Substitutions in a minibinder against TagF

The target was the type VI secretion system-associated protein TagF from Rhodobacterales.

Target sequence: MFGFYGKIPAHGDFIRFRADVSFVAKWDQFLQEGLGESREALNSKWGAAYQNAPIWRFVLDPDVCGKRAMTGILMPSQDRVGRRFPLTIFHSLPQATSPSLLDDEPLMTELENTALACLDAQIDKDELARRLDAVPFMQAADTGDANGHSYWLSTFYAGTARRDTRRFDGMPKPAQFVELLTPDRGR

Starting binder sequence: MMSEKELIEEIFKRLRRIMEDEAEMMDLFDEFKKYLSPEEAEEISNILMSFHYVVRRLERIIARR

A model of the two together, with the target as the first chain:
Amino acid sequence: MFGFYGKIPAHGDFIRFRADVSFVAKWDQFLQEGLGESREALNSKWGAAYQNAPIWRFVLDPDVCGKRAMTGILMPSQDRVGRRFPLTIFHSLPQATSPSLLDDEPLMTELENTALACLDAQIDKDELARRLDAVPFMQAADTGDANGHSYWLSTFYAGTARRDTRRFDGMPKPAQFVELLTPDRGR
Amino acid sequence: MMSEKELIEEIFKRLRRIMEDEAEMMDLFDEFKKYLSPEEAEEISNILMSFHYVVRRLERIIARR
Repeated sequence: MFGFYGKIPAHGDFIRFRADVSFVAKWDQFLQEGLGESREALNSKWGAAYQNAPIWRFVLDPDVCGKRAMTGILMPSQDRVGRRFPLTIFHSLPQATSPSLLDDEPLMTELENTALACLDAQIDKDELARRLDAVPFMQAADTGDANGHSYWLSTFYAGTARRDTRRFDGMPKPAQFVELLTPDRGR
Repeated sequence: MMSEKELIEEIFKRLRRIMEDEAEMMDLFDEFKKYLSPEEAEEISNILMSFHYVVRRLERIIARR
């Protein structure tokens, strides 16, 4: 069953659903520290970079962000008053799972479209939960190795269909978060 | 007459410019909020996010071609 954490325009504060406390605590710390470092790195360019950042798919090994392996997506978002914080949709995995799960286009496209719909303020957390309960459950994801990595994929950025993959030891470090906002920057 | 591929490239070029201008407008409205009631600020924020959603959706539809 998919859960979520973050902000959407329909609500004035954080929303959460089916969120294991240890996962959400570490995930929140990752986002808060990463957003903070990215503001310093991008300064006056931060607002545009954040707004137009790609949606990232992720697969996390066990013990990377809480005990459980995880998959999901991360999308730039904001609350009702415009305070910027991403929406994350996630699902725990019973074991380390191959990053080939990132290429499950039927699943990942459905999650991405569902998240994007939440940018319309008429979609609230109850509707998000209902839509996620209609997403087919994954049964045949290949096993992976428990290497302590996080794997990330975006398939679209800046008006261009492109495949961009990242692998980190553990979660991305705070200084690395800017790579998720501006995957072409600095090259 | 432009080919389909040339049309798609031109559409994406225009979409990138729209997204850049949109983001700059969001920054301007962040400053403009001090002149607005809470209700006006919320209404404008909702309109701008709905616009962003529509732009992102169009982007994804074209990208599937």

All structures and binding outcomes here were computed, and none was tested by experiment.

The first candidate, p.Phe12Ser/p.His52Tyr/p.Tyr53Leu, looked like a downgrade in predicted binding from the starting design. In the binder's first helix, Ser12 traded packing against target Phe156 and Gly159 for a hydrogen bond to the Gly159 backbone. In its second helix, Tyr52 added packing on target Leu119, and Leu53 kept target Leu116 while exchanging Ala117 for Leu119 and Asp120. Salt bridges to target Arg80 and Arg84 disappeared elsewhere. Those losses and the missing phenyl ring may have outweighed the gains, but no single substitution could be blamed.

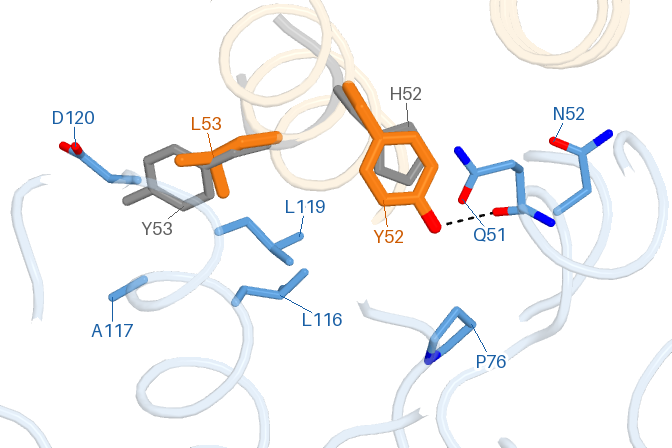
Binder p.Tyr53Leu and p.His52Tyr near target Gln51, Leu116, Leu119 and Asp120, with old side chains gray, new ones orange and target residues blue. Only one of the repeated predictions is pictured each time, with dashes for its possible hydrogen bonds; a bond that most other predictions lack is treated as absent in the text.

The candidate p.Glu22Asn/p.Asn46Gln/p.Arg56Lys was a predicted gain for binding. Binder Asn22 hydrogen-bonded to target Gln51, which the glutamate had only grazed. The longer Gln46 gave up packing on target Ala121 and bonded to the Arg80 backbone. Lys56 kept the arginine's hydrogen bond to the target Gln51 backbone, lost the one to Ala53, and packed on Leu116 and Leu119. Better placed polar groups may have helped, though their separate effects were unknown. This became the best design so far.

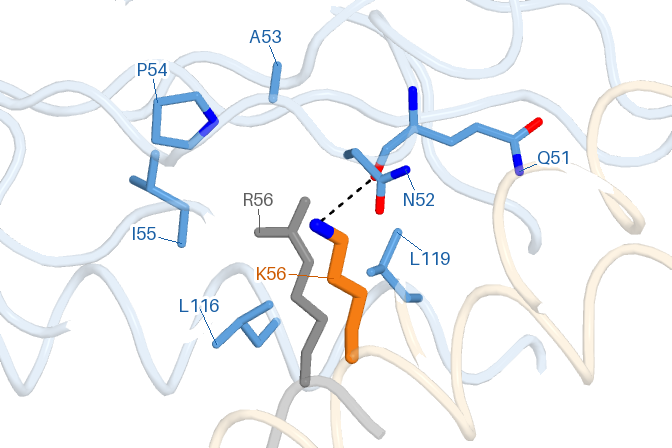
Binder p.Arg56Lys near target Gln51, Ala53, Leu116 and Leu119.

The modelled affinity of p.Tyr53Gly came out behind the best design so far. The binder's tyrosine had packed on target Leu119 and Asp120, which glycine hardly reached, and binder Met19 and Asn22 lost contacts with target Gln51. With these neighbours, the ring seemed to help seat the binder, so it stayed.

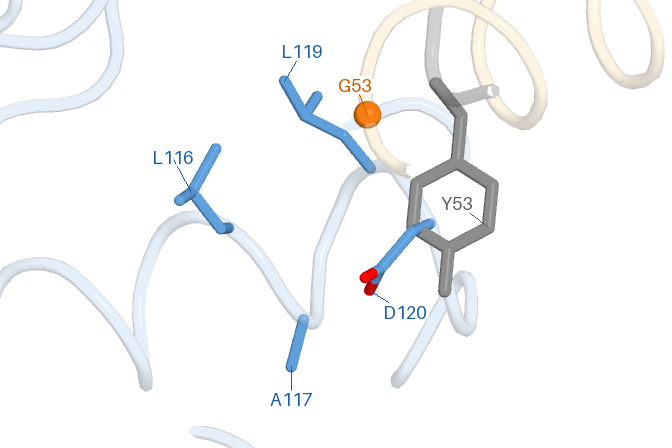
Binder p.Tyr53Gly near target Leu116, Leu119 and Asp120.

The candidate p.Ser45Phe/p.His52Met/p.Arg60Lys was predicted to be neutral for binding and was not kept. Binder Phe45 extended the serine's packing on target Val81 to Gly82. Met52 replaced a hydrogen bond to target Gln78 with packing on Gln51, Pro76 and Leu119. Lys60 retained the salt bridge to target Glu112 but lacked the arginine's hydrogen bond to Asn113. Added packing may have offset the lost polar contacts.

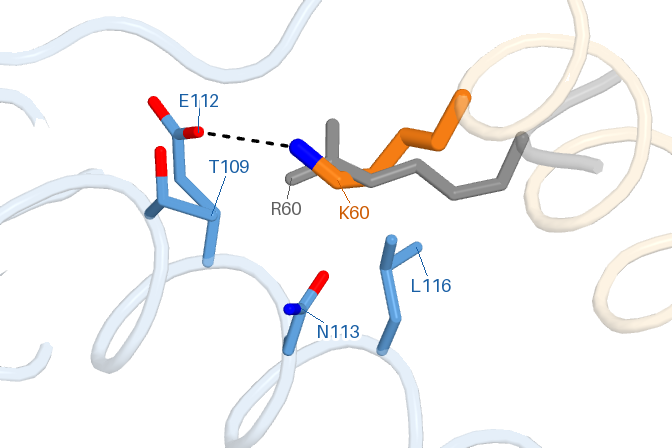
Binder p.Arg60Lys near target Glu112, Asn113 and Leu116.

According to the structural model, p.Glu59Lys left binding essentially unaffected. The binder's glutamate had only brushed target Asn52 and Phe156, and the lysine brushed Asn52 alone. Charge apparently mattered little at this edge of the interface, and Glu59 remained.

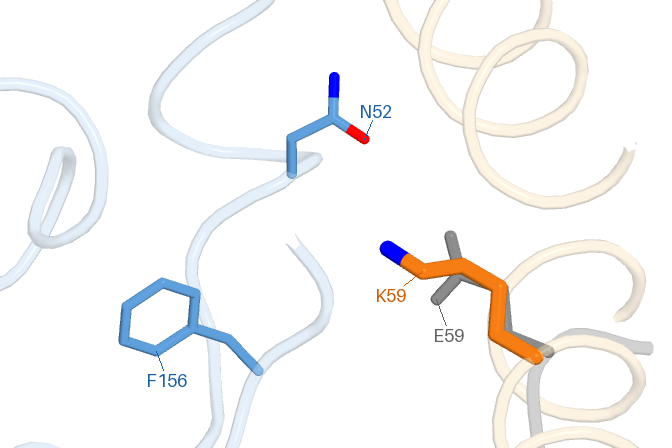
Binder p.Glu59Lys near target Asn52 and Phe156.

Checked computationally, p.Met26Ser looked like a step down for binding and was dropped. Binder Met26 had lightly touched target Gln51, Gln78, Gly82 and Arg84, whereas serine reached only Gln51 and Arg84. Binder Lys56 also lost its packing on target Leu119. The flexible methionine may have filled more useful space than its faint contacts suggested.

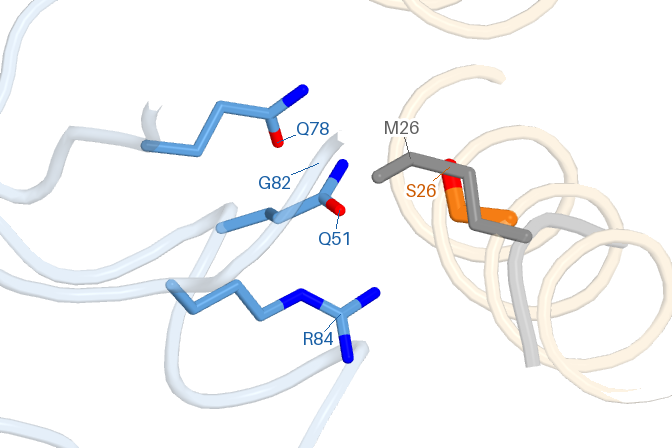
Binder p.Met26Ser near target Gln51, Gln78, Gly82 and Arg84.

The candidate p.Ala23Phe/p.Glu42His/p.Glu59Asn was a large predicted loss for binding, and the binder could no longer be placed reliably. Its Ala23 had nestled against target Gly47, Ala48 and Gln51, its Glu42 had packed on target Arg80, and its Glu59 had made little contact. A phenyl ring crowding the alanine's snug site was a plausible cause, but it was never tested alone. All three were discarded.

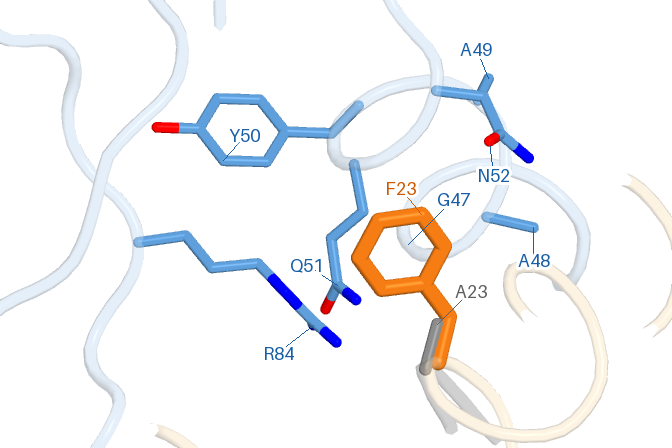
Binder p.Ala23Phe, laid onto the earlier design's pose, near target Gly47, Ala48, Gln51 and Arg84.

The predicted affinity of p.Met19Pro fell far behind the best design so far, again without a dependable binding arrangement. Binder Met19 had packed on target Gln51 and Asn52. Proline lacks the backbone hydrogen that a helix needs, so it probably distorted the first helix as well as removing that packing. Methionine was retained.

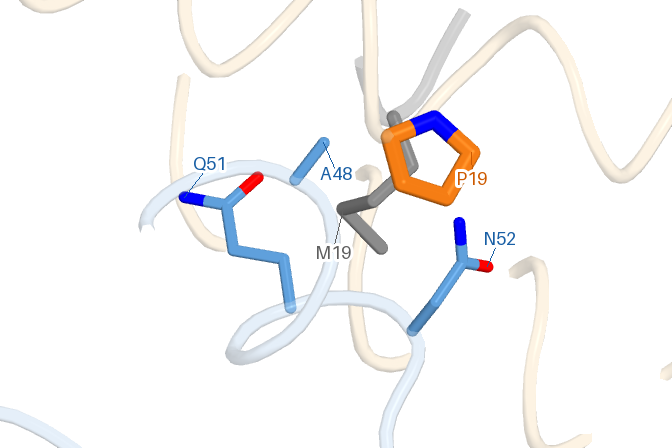
Binder p.Met19Pro near target Ala48, Gln51 and Asn52.

The candidate p.Met26Leu/p.Lys56Gln/p.Glu59Leu was expected to be highly detrimental to binding and was rejected. Binder Leu26 packed on target Gln51, and Leu59 on target Phe156 and Gly159, both firmer contacts than before. However, Gln56 lost the lysine's hydrogen bond to the target Gln51 backbone and its packing on Leu116 and Leu119. The whole binder shifted, shedding first-helix contacts with target Ala48 and Gln51. Losing the lysine anchor or gaining a competing hydrophobic contact could each have contributed.

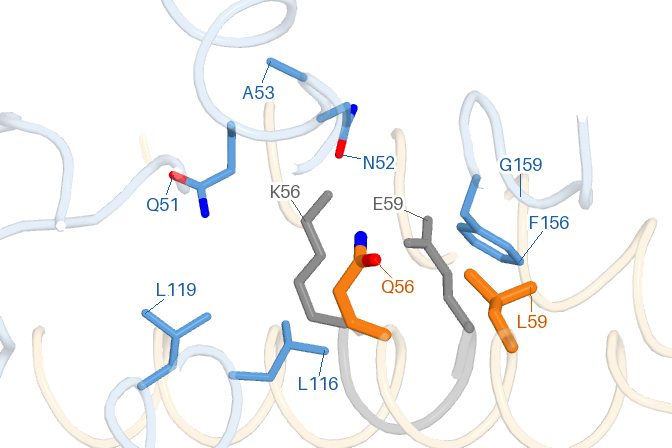
Binder p.Lys56Gln and p.Glu59Leu near target Gln51, Leu116, Phe156 and Gly159.

In the model, p.Lys33Asp decreased binding. Binder Lys33 had hydrogen-bonded to the backbone of target Val81, while aspartate made no lasting contact. The short, acidic side chain presumably could neither reach a backbone carbonyl nor donate to it, and lysine stayed.

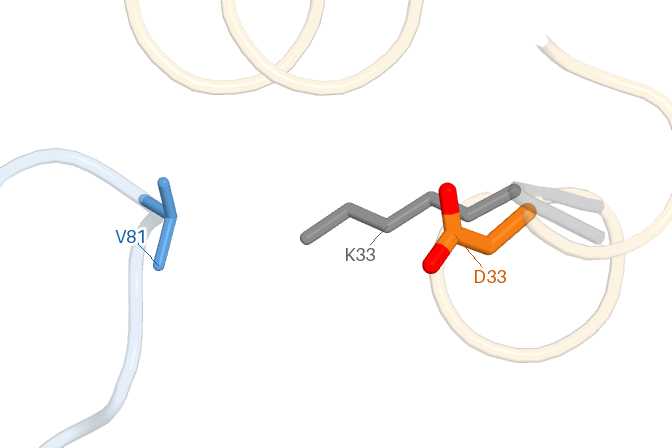
Binder p.Lys33Asp near target Val81.

The candidate p.Ser45Phe/p.Met49Ala/p.Ser50Lys looked like an upgrade in computed binding. Binder Phe45 again covered target Val81 and Gly82. Met49 had packed on target Gln78, Asp79 and Arg80, whereas the smaller Ala49 sat against Pro9 and Gln78. Lys50 formed a salt bridge with target Asp120, where serine had made no stable contact. Binder Met26 also settled onto target Gly82 and Arg84, although Asn22 and His52 lost hydrogen bonds. A closer fit and a new charge pair may have acted together, and all three substitutions were carried forward.

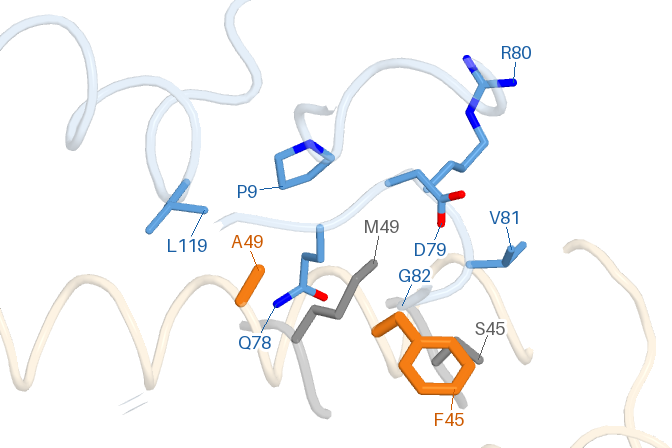
Binder p.Met49Ala and p.Ser45Phe near target Pro9, Gln78, Val81 and Gly82.

The substitution p.Ile8Leu was predicted to be binding-neutral and was not adopted. Neither side chain at this first-helix position made sustained contact with the target, so exchanging similar hydrophobic residues probably had little to alter.

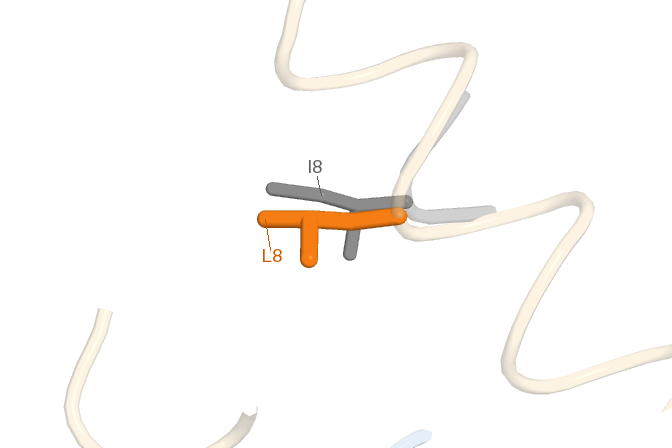
Binder p.Ile8Leu, with no target residue close enough to be drawn.

The computed affinity of p.Asp27Glu came out behind the best design so far. Both binder residues formed a salt bridge with target Arg84, so the contacts did not explain the result. The longer glutamate may have held the pair less favourably, and aspartate was kept.

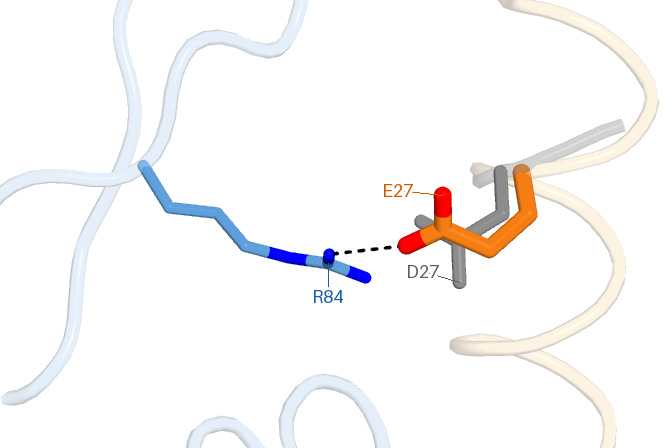
Binder p.Asp27Glu near target Arg84.

Tried on the current background, p.Tyr53Gly was predicted to be beneficial for binding and became the best design so far. Glycine again surrendered the ring's packing, here on target Leu116, Leu119 and Asp120. This time binder Lys50 gained packing on target Asp120 and Gln122, and binder Gln46 made a backbone hydrogen bond to Gln122, as it had with the earlier glycine. The designs behind these opposite outcomes differed only at positions 45, 49 and 50. Removing the ring may have paid off once Lys50 was there to use the room.

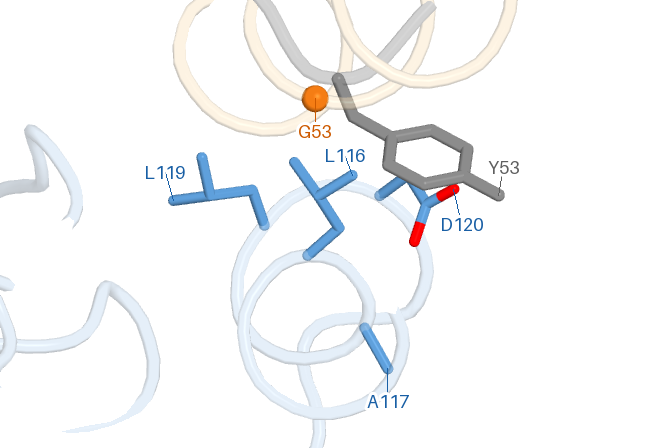
Binder p.Tyr53Gly near target Leu116, Ala117, Leu119 and Asp120.

According to the model, p.Met19Leu/p.His52Met/p.Val54Ser left binding about the same and was not kept. Binder Leu19 preserved the methionine's packing on target Gln51 and Asn52. Met52 kept target Gln51 while exchanging Leu119 for Pro76, and Ser54, like valine, merely skimmed target Asp120. The largely preserved packing was consistent with the even outcome.

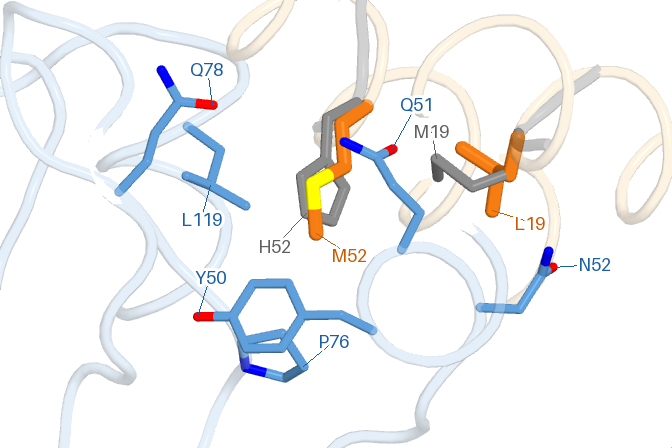
Binder p.His52Met and p.Met19Leu near target Gln51, Asn52, Pro76 and Leu119.

The best design overall carried p.Glu22Asn/p.Ser45Phe/p.Asn46Gln/p.Met49Ala/p.Ser50Lys/p.Tyr53Gly/p.Arg56Lys. Its interface was confidently modelled, and its predicted binding was far better than that of the starting design.

Final binder sequence: MMSEKELIEEIFKRLRRIMEDNAEMMDLFDEFKKYLSPEEAEEIFQILAKFHGVVKRLERIIARR

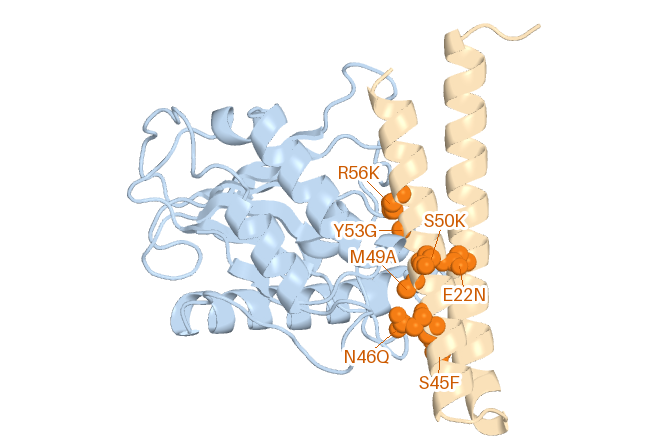
The final complex, with the target pale blue, the binder pale orange and side chains that differ from the start as orange spheres.

On the binder's first helix, the predictions favoured a helix-compatible hydrophobic residue at 19 against target Gln51 and Asn52, and methionine at 26 beside target Gln78, Gly82 and Arg84. They preferred aspartate to glutamate at 27 for target Arg84, and lysine to aspartate at 33. The best design also kept a small Ala23 against target Gly47 and Ala48, and an aromatic Phe12 against target Tyr157 and Gly159.

On the second helix, they favoured a combination: Phe45 over target Val81 and Gly82, Gln46 bonding to target Pro9 and Gln122, a small Ala49, and Lys50 beside target Asp120, with glycine at 53 only in that setting. Long, basic binder residues carried much of the rest, with Lys56 bonding to the target backbone from Gln51 to Ala53, Arg57 pairing with target Asp120, and Arg60 with target Glu112. Binder Glu42 paired with target Arg80. The predictions argued against proline at 19 and serine at 26 and, less certainly because other substitutions came with them, against bulk at 23 and glutamine at 56.